Designing a nanobody against 2-isopropylmalate synthase

The target is 2-isopropylmalate synthase from Schaalia cardiffensis.

Target sequence: MGSIAELLGYSLTSEEPEDTHTRAQEDSDRIRETAMAAVLDETPLEPEAARANLRLVEDLDLDDLVLYAIIARIEHELHIQIPDASIGEWTTMEDLLTGVEAATR

Starting nanobody, numbered sequentially along the chain: EVQLLESGGGEVQPGGSLRLSCAASGFTFSIYSMSWYRQAPGKQREWVSVIQSSGGTKYAESVKGRFTISRDNAKNTLYLQMSSLRAEDTAVYYCAKEDFSSDEPDNYWGQGTLVTVKP

Predicted starting complex, target first:
């Protein structure tokens, strides 16, 4: 059931509550967009090449200086702290995006 | 659902200017990066410019210094100010909501607006 207004008429079988799902998706999108924007600003990456499976070292040529500049910007924009141990495990953009989301919880 | 509606296209002489607009609805405009793309007849669609939710911008080399992307979050509208237009700028211009976070982004596109630069 997508709408609570017609509880019996819609049944709870087909749809999650739209408001909750939409807000959770928008929260995730906002966090991921902020992180990707920081990457785009600190690298020569063009938007059409931006994707989650890019490797931070091999594809983006990130060194520690640029990586921590990106992280500092993300931490400032989202008002979070990302543990150093977490950062050390990242190899792809998806790892970075997921790690940033985890730090917002 | 996401809706994007481009306008402002038309015919212009070389060296002329046009301002394109894109009205957005169906999503929270202010939190997403927005882009312009263009497609000339018989060619692949190419990226033109992006503006991030924070206001940061990037441009393709072919348009740097001639085009300016902007957004008005209060009006849910994306703009492209085009100046010093050339014949090679002739194309259908598309507004896009970017999704940078997936391996194969499923961008949402408008119907496009035609810009013709007469020789």
């Amino acid at each position: 059931m997508g709408s609570i207004a017609e509880l019996l008429g819609y049944s709870l079988t087909s749809e999650e509550p739209e408001d909750t799902h939409t807000r959770a998706q928008e929260d995730s999108d906002r966090i991921r967009e902020t992180a990707m924007a920081a990457v785009l600003d600190e690298t020569p990456l063009e938007p059409e090449a931006a994707r989650a499976n890019l490797r931070l070292v091999e594809d983006l040529d990130l060194d520690d200086l640029v990586l921590y500049a990106i992280i500092a910007r993300i931490e400032h924009e989202l008002h979070i702290q990302i543990p150093d141990a977490s950062i050390g495990e990242w190899t792809t953009m998806e790892d970075l995006l997921t790690g940033v989301e985890a730090a917002t919880r | 659902e996401v809706q994007l509606l481009e306008s402002g296209g038309g015919e212009v002489q070389p060296g002329g200017s046009l301002r394109l607009s894109c009205a957005a609805s169906g999503f929270t405009f202010s939190i997403y990066s927005m882009s312009w793309y263009r497609q000339a007849p018989g060619k692949q669609r190419e990226w033109v410019s992006v503006i991030q939710s924070s206001g940061g911008t990037k441009y393709a080399e072919s348009v740097k210094g001639r085009f300016t992307i902007s957004r008005d979050n209060a009006k849910n509208t994306l703009y492209l100010q085009m100046s010093s237009l050339r014949a090679e700028d002739t194309a259908v211009y598309y507004c896009a909501k970017e999704d940078f976070s997936s391996d194969e982004p499923d961008n949402y596109w408008g119907q496009g607006t035609l810009v013709t630069v007469k020789p």

Every structure and every effect on binding described here comes from computation, not from measurement.

In the binder's CDR3, Glu98 and Asp99 only graze target Glu33. What does Glu98→Leu + Asp99→Pro do? It is predicted to impair binding, so the starting sequence remains the working design. The candidate cannot be placed reliably on the target. The original pair may support the loop's shape, but neither mutation can be blamed alone.

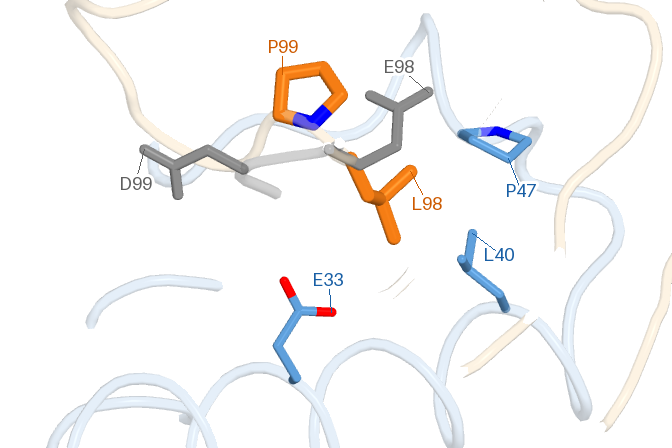
Glu98→Leu + Asp99→Pro near target Glu33, Leu40 and Pro47, with old side chains gray, new ones orange and target residues blue. In every panel, a dashed line is a polar contact in that particular model; a bond that most other predictions lack is treated as absent in the text.

Ser54 in the binder's CDR2 has no consistent partner. How does Ser54→Leu fare? Predicted binding is about the same, and serine stays. Leucine reaches target Glu77, but a nonpolar group against a charged side chain probably offers little.

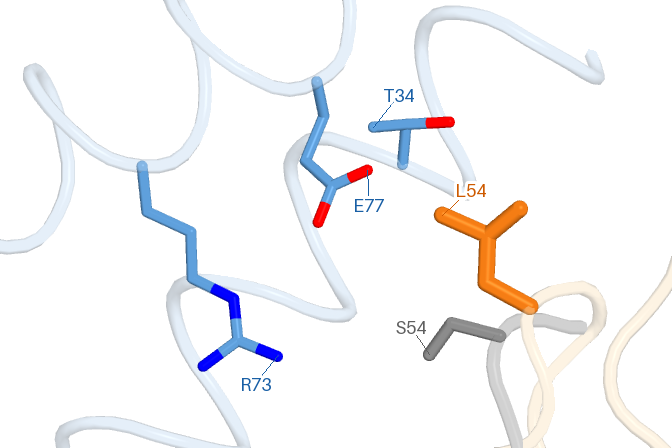
Ser54→Leu with target Thr34, Arg73 and Glu77.

The binder's Asp103, in CDR3, rests against target Asn53 and hydrogen-bonds to its backbone. What follows from Asp103→Thr? Predicted affinity hardly moves, and aspartate is retained. Threonine makes no lasting contact, which suggests that the link to Asn53 contributes little in this design.

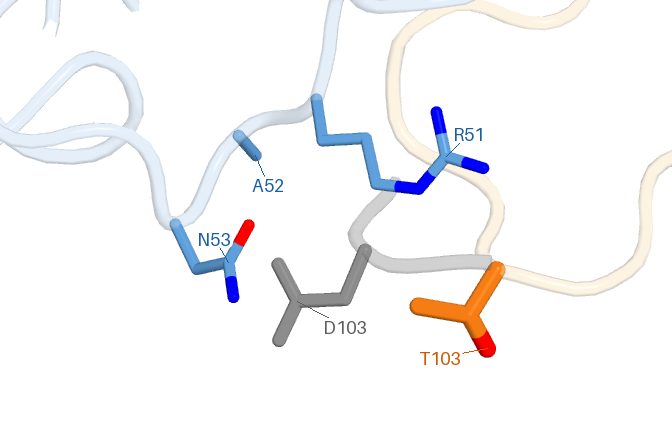
Asp103→Thr with target Arg51, Ala52 and Asn53.

What happens with Ile31→Asp in CDR1, where isoleucine lies against target Glu26? The candidate comes out behind in the prediction and is dropped. No dependable binding arrangement emerges. Aspartate removes nonpolar surface and brings a negative charge toward a glutamate, and either could be costly.

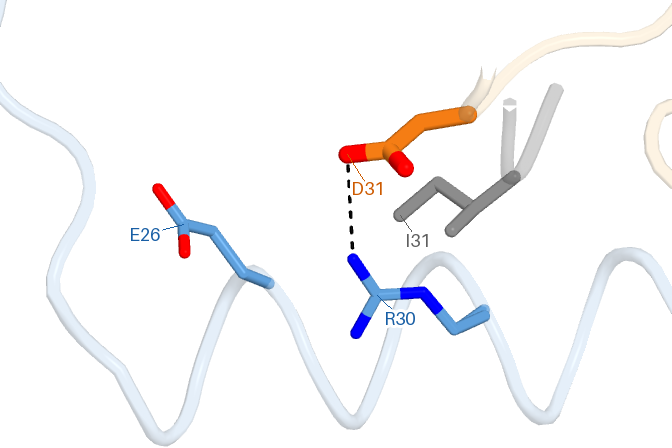
Ile31→Asp with target Glu26 and Arg30.

Ser101 in CDR3 touches target Arg32. What is the effect of Ser101→Phe? Predicted binding is stronger, and this becomes the working design. Phenylalanine settles among target Met36, Val39, Leu40, Leu45, Ala50, Arg51 and Met93, while its backbone hydrogen-bonds to those of Ala50 and Ala52. Burial in this largely hydrophobic pocket probably outweighs the changes at binder Asp103, which leaves target Asn53 and approaches the like-charged Glu94.

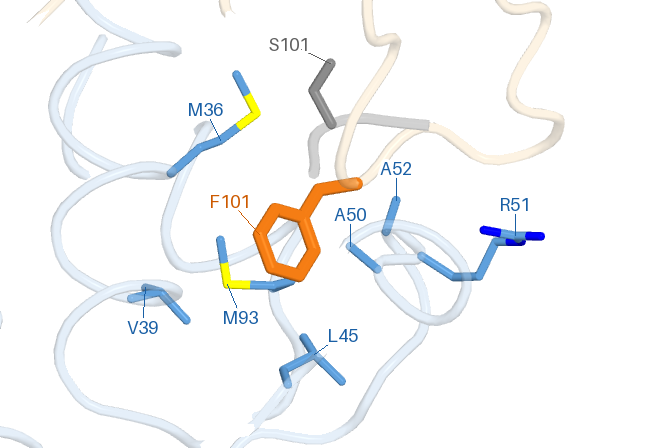
Ser101→Phe with target Met36, Val39, Leu45, Ala50, Arg51, Ala52 and Met93.

Binder Ile31 now touches target Glu26 and Arg30, and binder Phe101 fills the pocket. How does Ile31→His + Phe101→Leu compare? Predicted affinity decreases sharply, and both mutations are discarded. The model cannot settle on a complex, so there are no contacts to show whether the polar ring at 31 or the smaller side chain at 101 is responsible.

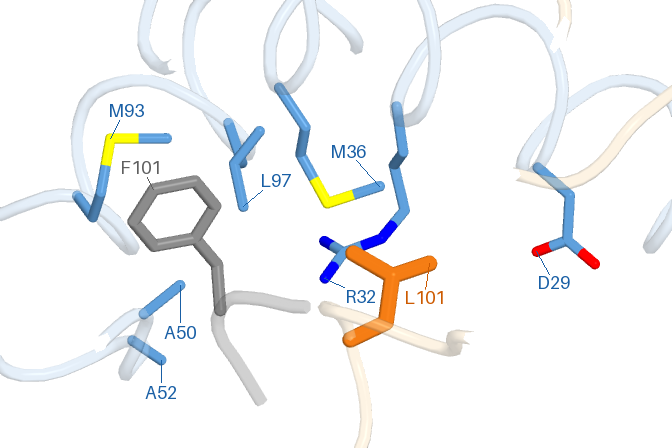
Phe101→Leu, laid onto the earlier design's pose, near target Arg32, Met36, Ala50 and Met93.

What if Phe101→His puts a different ring in place of the one lodged among target Met36, Leu40 and Met93? Predicted binding is weaker, so phenylalanine stays. Histidine contacts only target Arg32, through packing and a backbone hydrogen bond. Its polar ring probably suits the pocket poorly, and binder Asp103 moving clear of target Glu94 does not make up the difference.

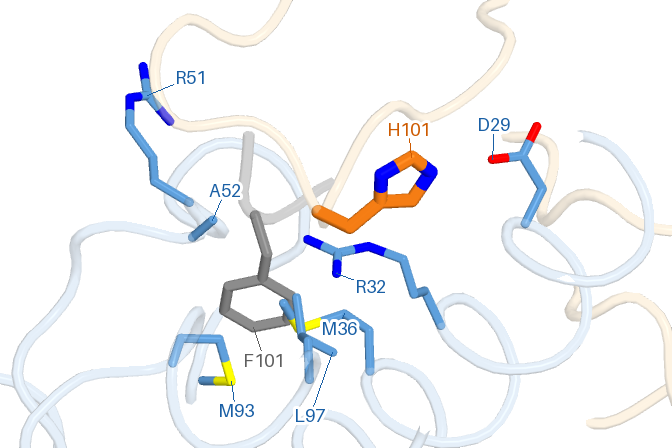
Phe101→His with target Arg32, Met36, Ala52 and Met93.

Beside the pocket-bound Phe101, the binder's Phe100 touches target Leu40, Pro47 and Ala50. What comes of Phe100→Trp + Phe101→Leu? The pair is predicted to improve binding and enters the working design. Tryptophan keeps those three partners, adds target Met36 and Glu33, and hydrogen-bonds to Glu33, as an indole NH can and a phenyl ring cannot. Leucine lies outside the pocket, along target Asp29, Arg32 and Glu33. Binder Asp103 moves from target Glu94 back to Asn53, while binder Ile31 loses target Arg30. The loop appears to rearrange, and this candidate alone cannot apportion the credit.

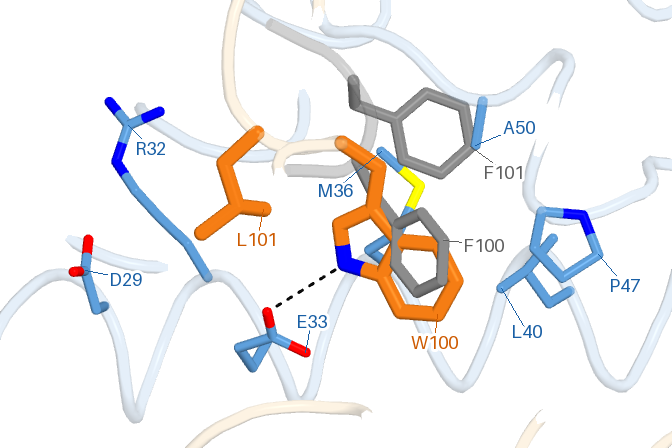
Phe100→Trp + Phe101→Leu with target Asp29, Arg32, Glu33, Met36, Leu40, Pro47 and Ala50.

With binder Leu101 lying along target Asp29, Arg32 and Glu33, what does the reversal Leu101→Phe do? It comes out behind in the prediction, and leucine is kept. The ring meets target Arg32, Met36 and Leu97 without regaining its former pocket. Binder Trp100 loses target Glu33, and binder Ser102 loses its backbone hydrogen bond to target Ala52. Two adjacent aromatic residues may crowd each other when one is tryptophan, so the choice at 101 seems to depend on its neighbor.

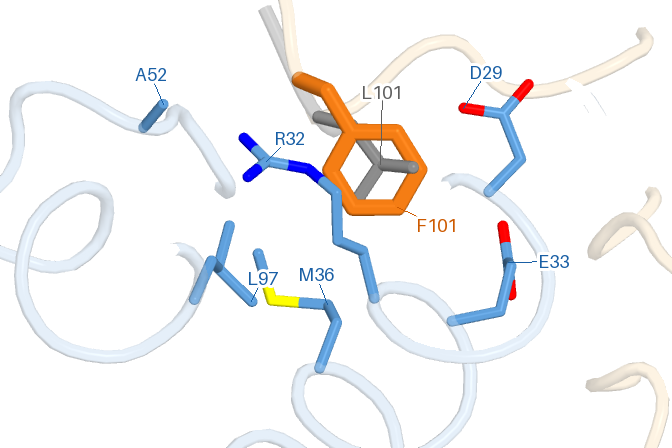
Leu101→Phe with target Asp29, Arg32, Glu33, Met36 and Leu97.

And the other reversal, Trp100→Phe, at the residue that bonds to target Glu33 and covers Met36, Leu40, Pro47 and Ala50? Predicted affinity decreases, so tryptophan stays. Phenylalanine keeps the hydrophobic partners but loses all contact with Glu33, pointing to that interaction as tryptophan's advantage. This candidate also differs from the earlier Ile31→His + Phe101→Leu only at position 31, implicating histidine in that candidate's failure to settle.

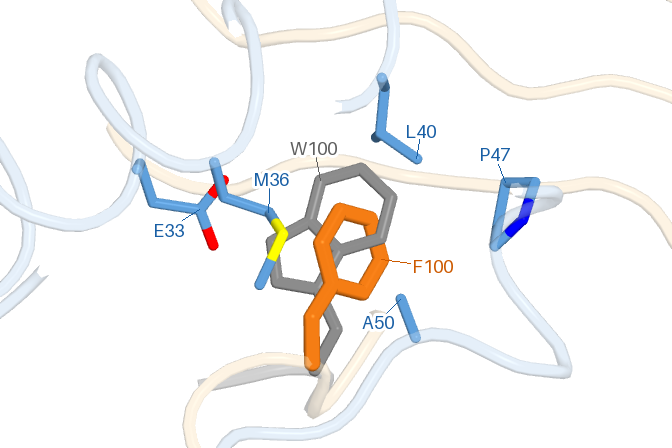
Trp100→Phe with target Glu33, Met36, Leu40, Pro47 and Ala50.

In the working design, Ile31 touches only target Glu26. How does Ile31→Tyr fare? It is predicted to impair binding and is set aside. Tyrosine touches target Glu26 and Arg30, and binder Thr28 gains a backbone hydrogen bond to Glu26, so the contacts do not explain the loss.

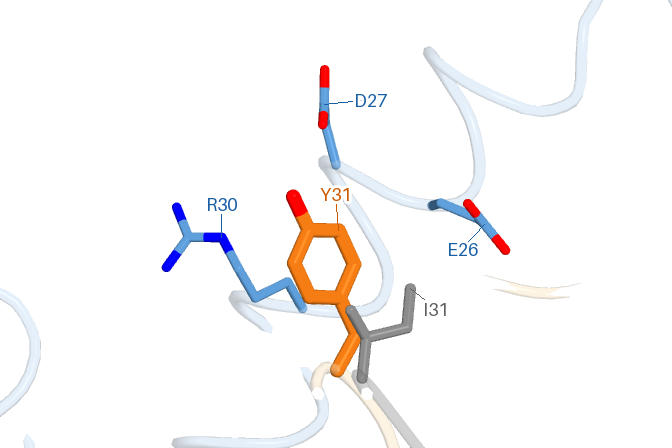
Ile31→Tyr with target Glu26, Asp27 and Arg30.

Back in CDR3, Leu101 still rests along target Asp29, Arg32 and Glu33. What does Leu101→Trp bring? Predicted affinity decreases steeply, and the working design keeps leucine. The new tryptophan touches only target Arg32 and Leu97. Binder Ile31 picks up target Arg30, but binder Trp100 parts from target Glu33, and the backbone of binder Asp103 gives up its hydrogen bond to target Asn53. As with phenylalanine, a bulky ring at 101 appears to push Trp100 away from its polar partner.

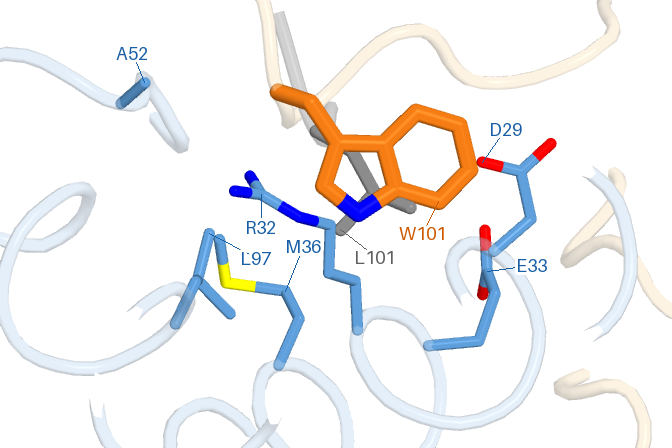
Leu101→Trp with target Asp29, Arg32, Glu33, Met36 and Leu97.

What about Ile31→Leu, which swaps the residue against target Glu26 for its isomer? Predicted binding is much weaker, and isoleucine remains. Leucine reaches target Glu26 and Arg30, but binder Leu101 loses target Asp29 and Glu33, and the framework's Tyr37 loses target Glu48. Isoleucine's branching near the backbone may help seat the whole binder, which would fit the results with aspartate, histidine and tyrosine too.

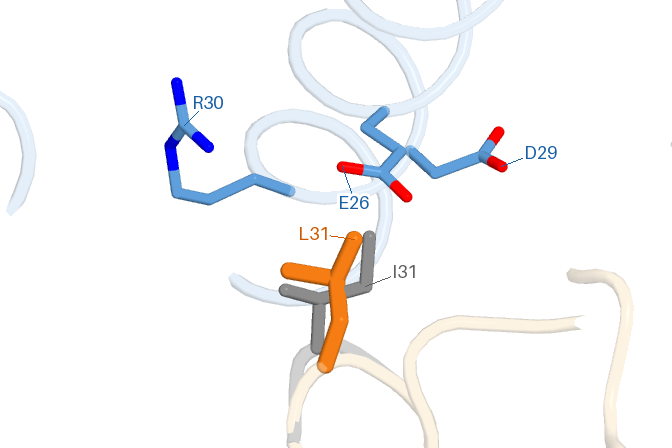
Ile31→Leu with target Glu26, Asp29 and Arg30.

The binder's Ser33, in CDR1, hydrogen-bonds to target Glu33 through both its backbone and its side chain. Where does Ser33→Asn lead? The candidate comes out far behind in the prediction, so serine is kept. Asparagine preserves both kinds of bond and adds another to the backbone of Glu33, and binder Gln52 gains one to target Asp41. However, binder Trp100 loses its hold on Glu33, and binder Asp103 loses its backbone bond to target Asn53. The larger amide probably competes with tryptophan for room around the same glutamate, so its extra bond comes at a neighbor's expense.

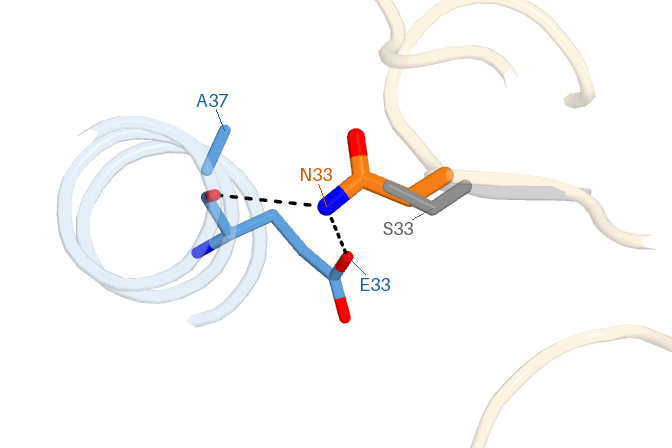
Ser33→Asn with target Glu33 and Ala37.

Ser53 in CDR2 makes no persistent contact with the target. What is the result of Ser53→Gly? Predicted affinity increases, and glycine joins the working design. It has no regular partner either, but binder Ile31 now extends to target Asp29 and Arg30. The benefit therefore seems indirect: removing a side chain and freeing the backbone may let the adjacent CDR1 sit closer to the target helix.

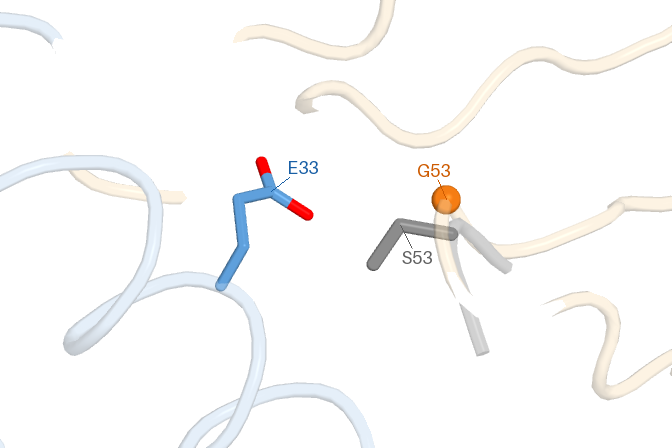
Ser53→Gly near target Glu33.

In CDR1, Tyr32 hydrogen-bonds to target Asp29 and lies against both Asp29 and Glu33. How does Tyr32→Glu compare? It is predicted to impair binding severely, and tyrosine stays. The candidate finds no well-defined position on the target. The likely reason is that glutamate gives up the ring and its hydrogen-bond donor while setting a negative charge beside two acidic residues.

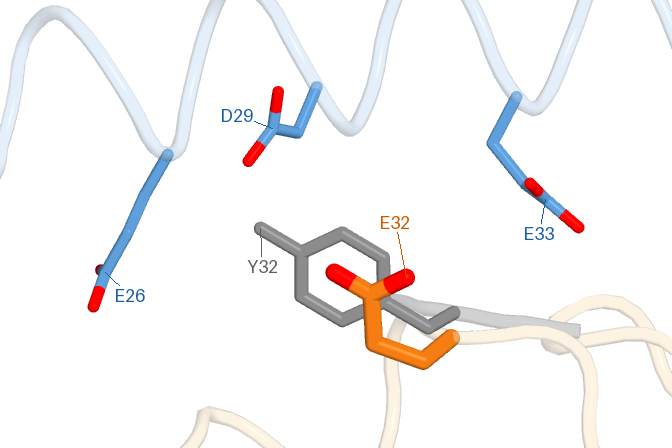
Tyr32→Glu with target Glu26, Asp29 and Glu33.

Binder Asp103 now leans on target Asn53, making one hydrogen bond through its own backbone and another through its side chain. What happens with Asp103→Phe? Predicted binding is far weaker, and the mutation is discarded. Phenylalanine keeps the packing and the backbone bond but cannot make the side-chain bond, and binder Tyr32 slips off target Glu33. Threonine was tolerated here in the starting design, so the cost may come from the ring's bulk, or from the link to Asn53 mattering more in the present loop.

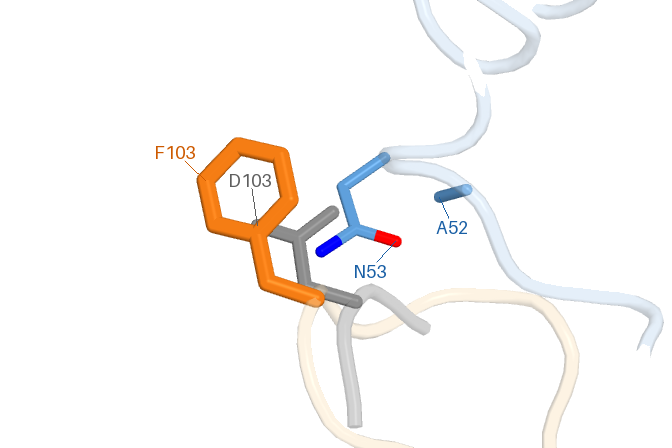
Asp103→Phe with target Ala52 and Asn53.

Binder Glu98 just brushes target Glu33 and Pro47, while binder Trp100 bonds to Glu33 and covers target Met36, Leu40, Pro47 and Ala50. What does Glu98→Met + Trp100→Phe do? The pair comes out well behind in the prediction, leaving the working design as it is. No trustworthy complex emerges. Trp100→Phe alone cost less in an earlier design and still gave a defined interface, which suggests that methionine adds to the damage. Both candidates that replace Glu98 fail to settle, hinting at a structural role, though neither changes it alone.

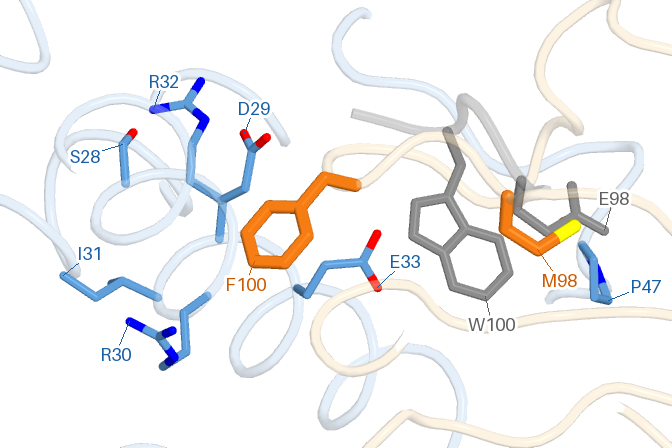
Glu98→Met + Trp100→Phe, laid onto the earlier design's pose, near target Asp29, Arg32, Glu33 and Pro47.

The best design overall carries Ser53→Gly + Phe100→Trp + Ser101→Leu. Its predicted binding is far stronger than that of the starting nanobody, and its interface is modelled with confidence.

Final sequence: EVQLLESGGGEVQPGGSLRLSCAASGFTFSIYSMSWYRQAPGKQREWVSVIQGSGGTKYAESVKGRFTISRDNAKNTLYLQMSSLRAEDTAVYYCAKEDWLSDEPDNYWGQGTLVTVKP

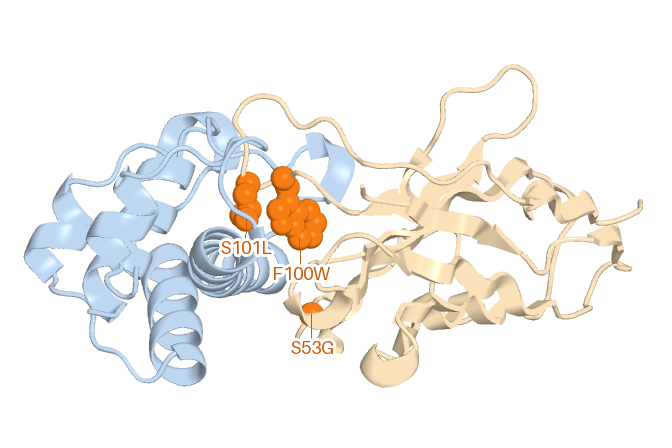
The whole final complex, with the target pale blue, the binder pale orange and the side chains that differ from the start shown as orange spheres.

Against this target, the predictions favor a CDR3 built around tryptophan at 100, which covers the hydrophobic patch of target Met36, Leu40, Pro47 and Ala50 while donating a hydrogen bond to Glu33. Next to it, leucine is preferred at 101; phenylalanine there reaches the pocket only when 100 is also phenylalanine. Binder Ser102 and Asp103 tie the loop to target Ala52 and Asn53. Along the target helix from Glu26 to Glu33, the favored CDR1 has branched isoleucine at 31, a hydrogen-bonding aromatic tyrosine at 32 and a small serine at 33, apparently helped by glycine at 53 in CDR2.

Several untested binder residues complete the modelled interface. Thr28 bonds to target Glu26, Gln52 to target Ala37 and Asp41, and Lys58 to the target backbone at Leu40, Thr43 and Leu45. Binder Tyr37, Trp47 and Val50 cover the target stretch from Glu46 to Glu48, and binder Pro105 meets target Arg51.

The predictions argue against acidic side chains at binder positions 31 and 32, an aromatic residue at 101 beside Trp100, a bulky ring at 103 and, less certainly, replacing Glu98. They also disfavor mutations that gain a local contact while separating Trp100 from target Glu33.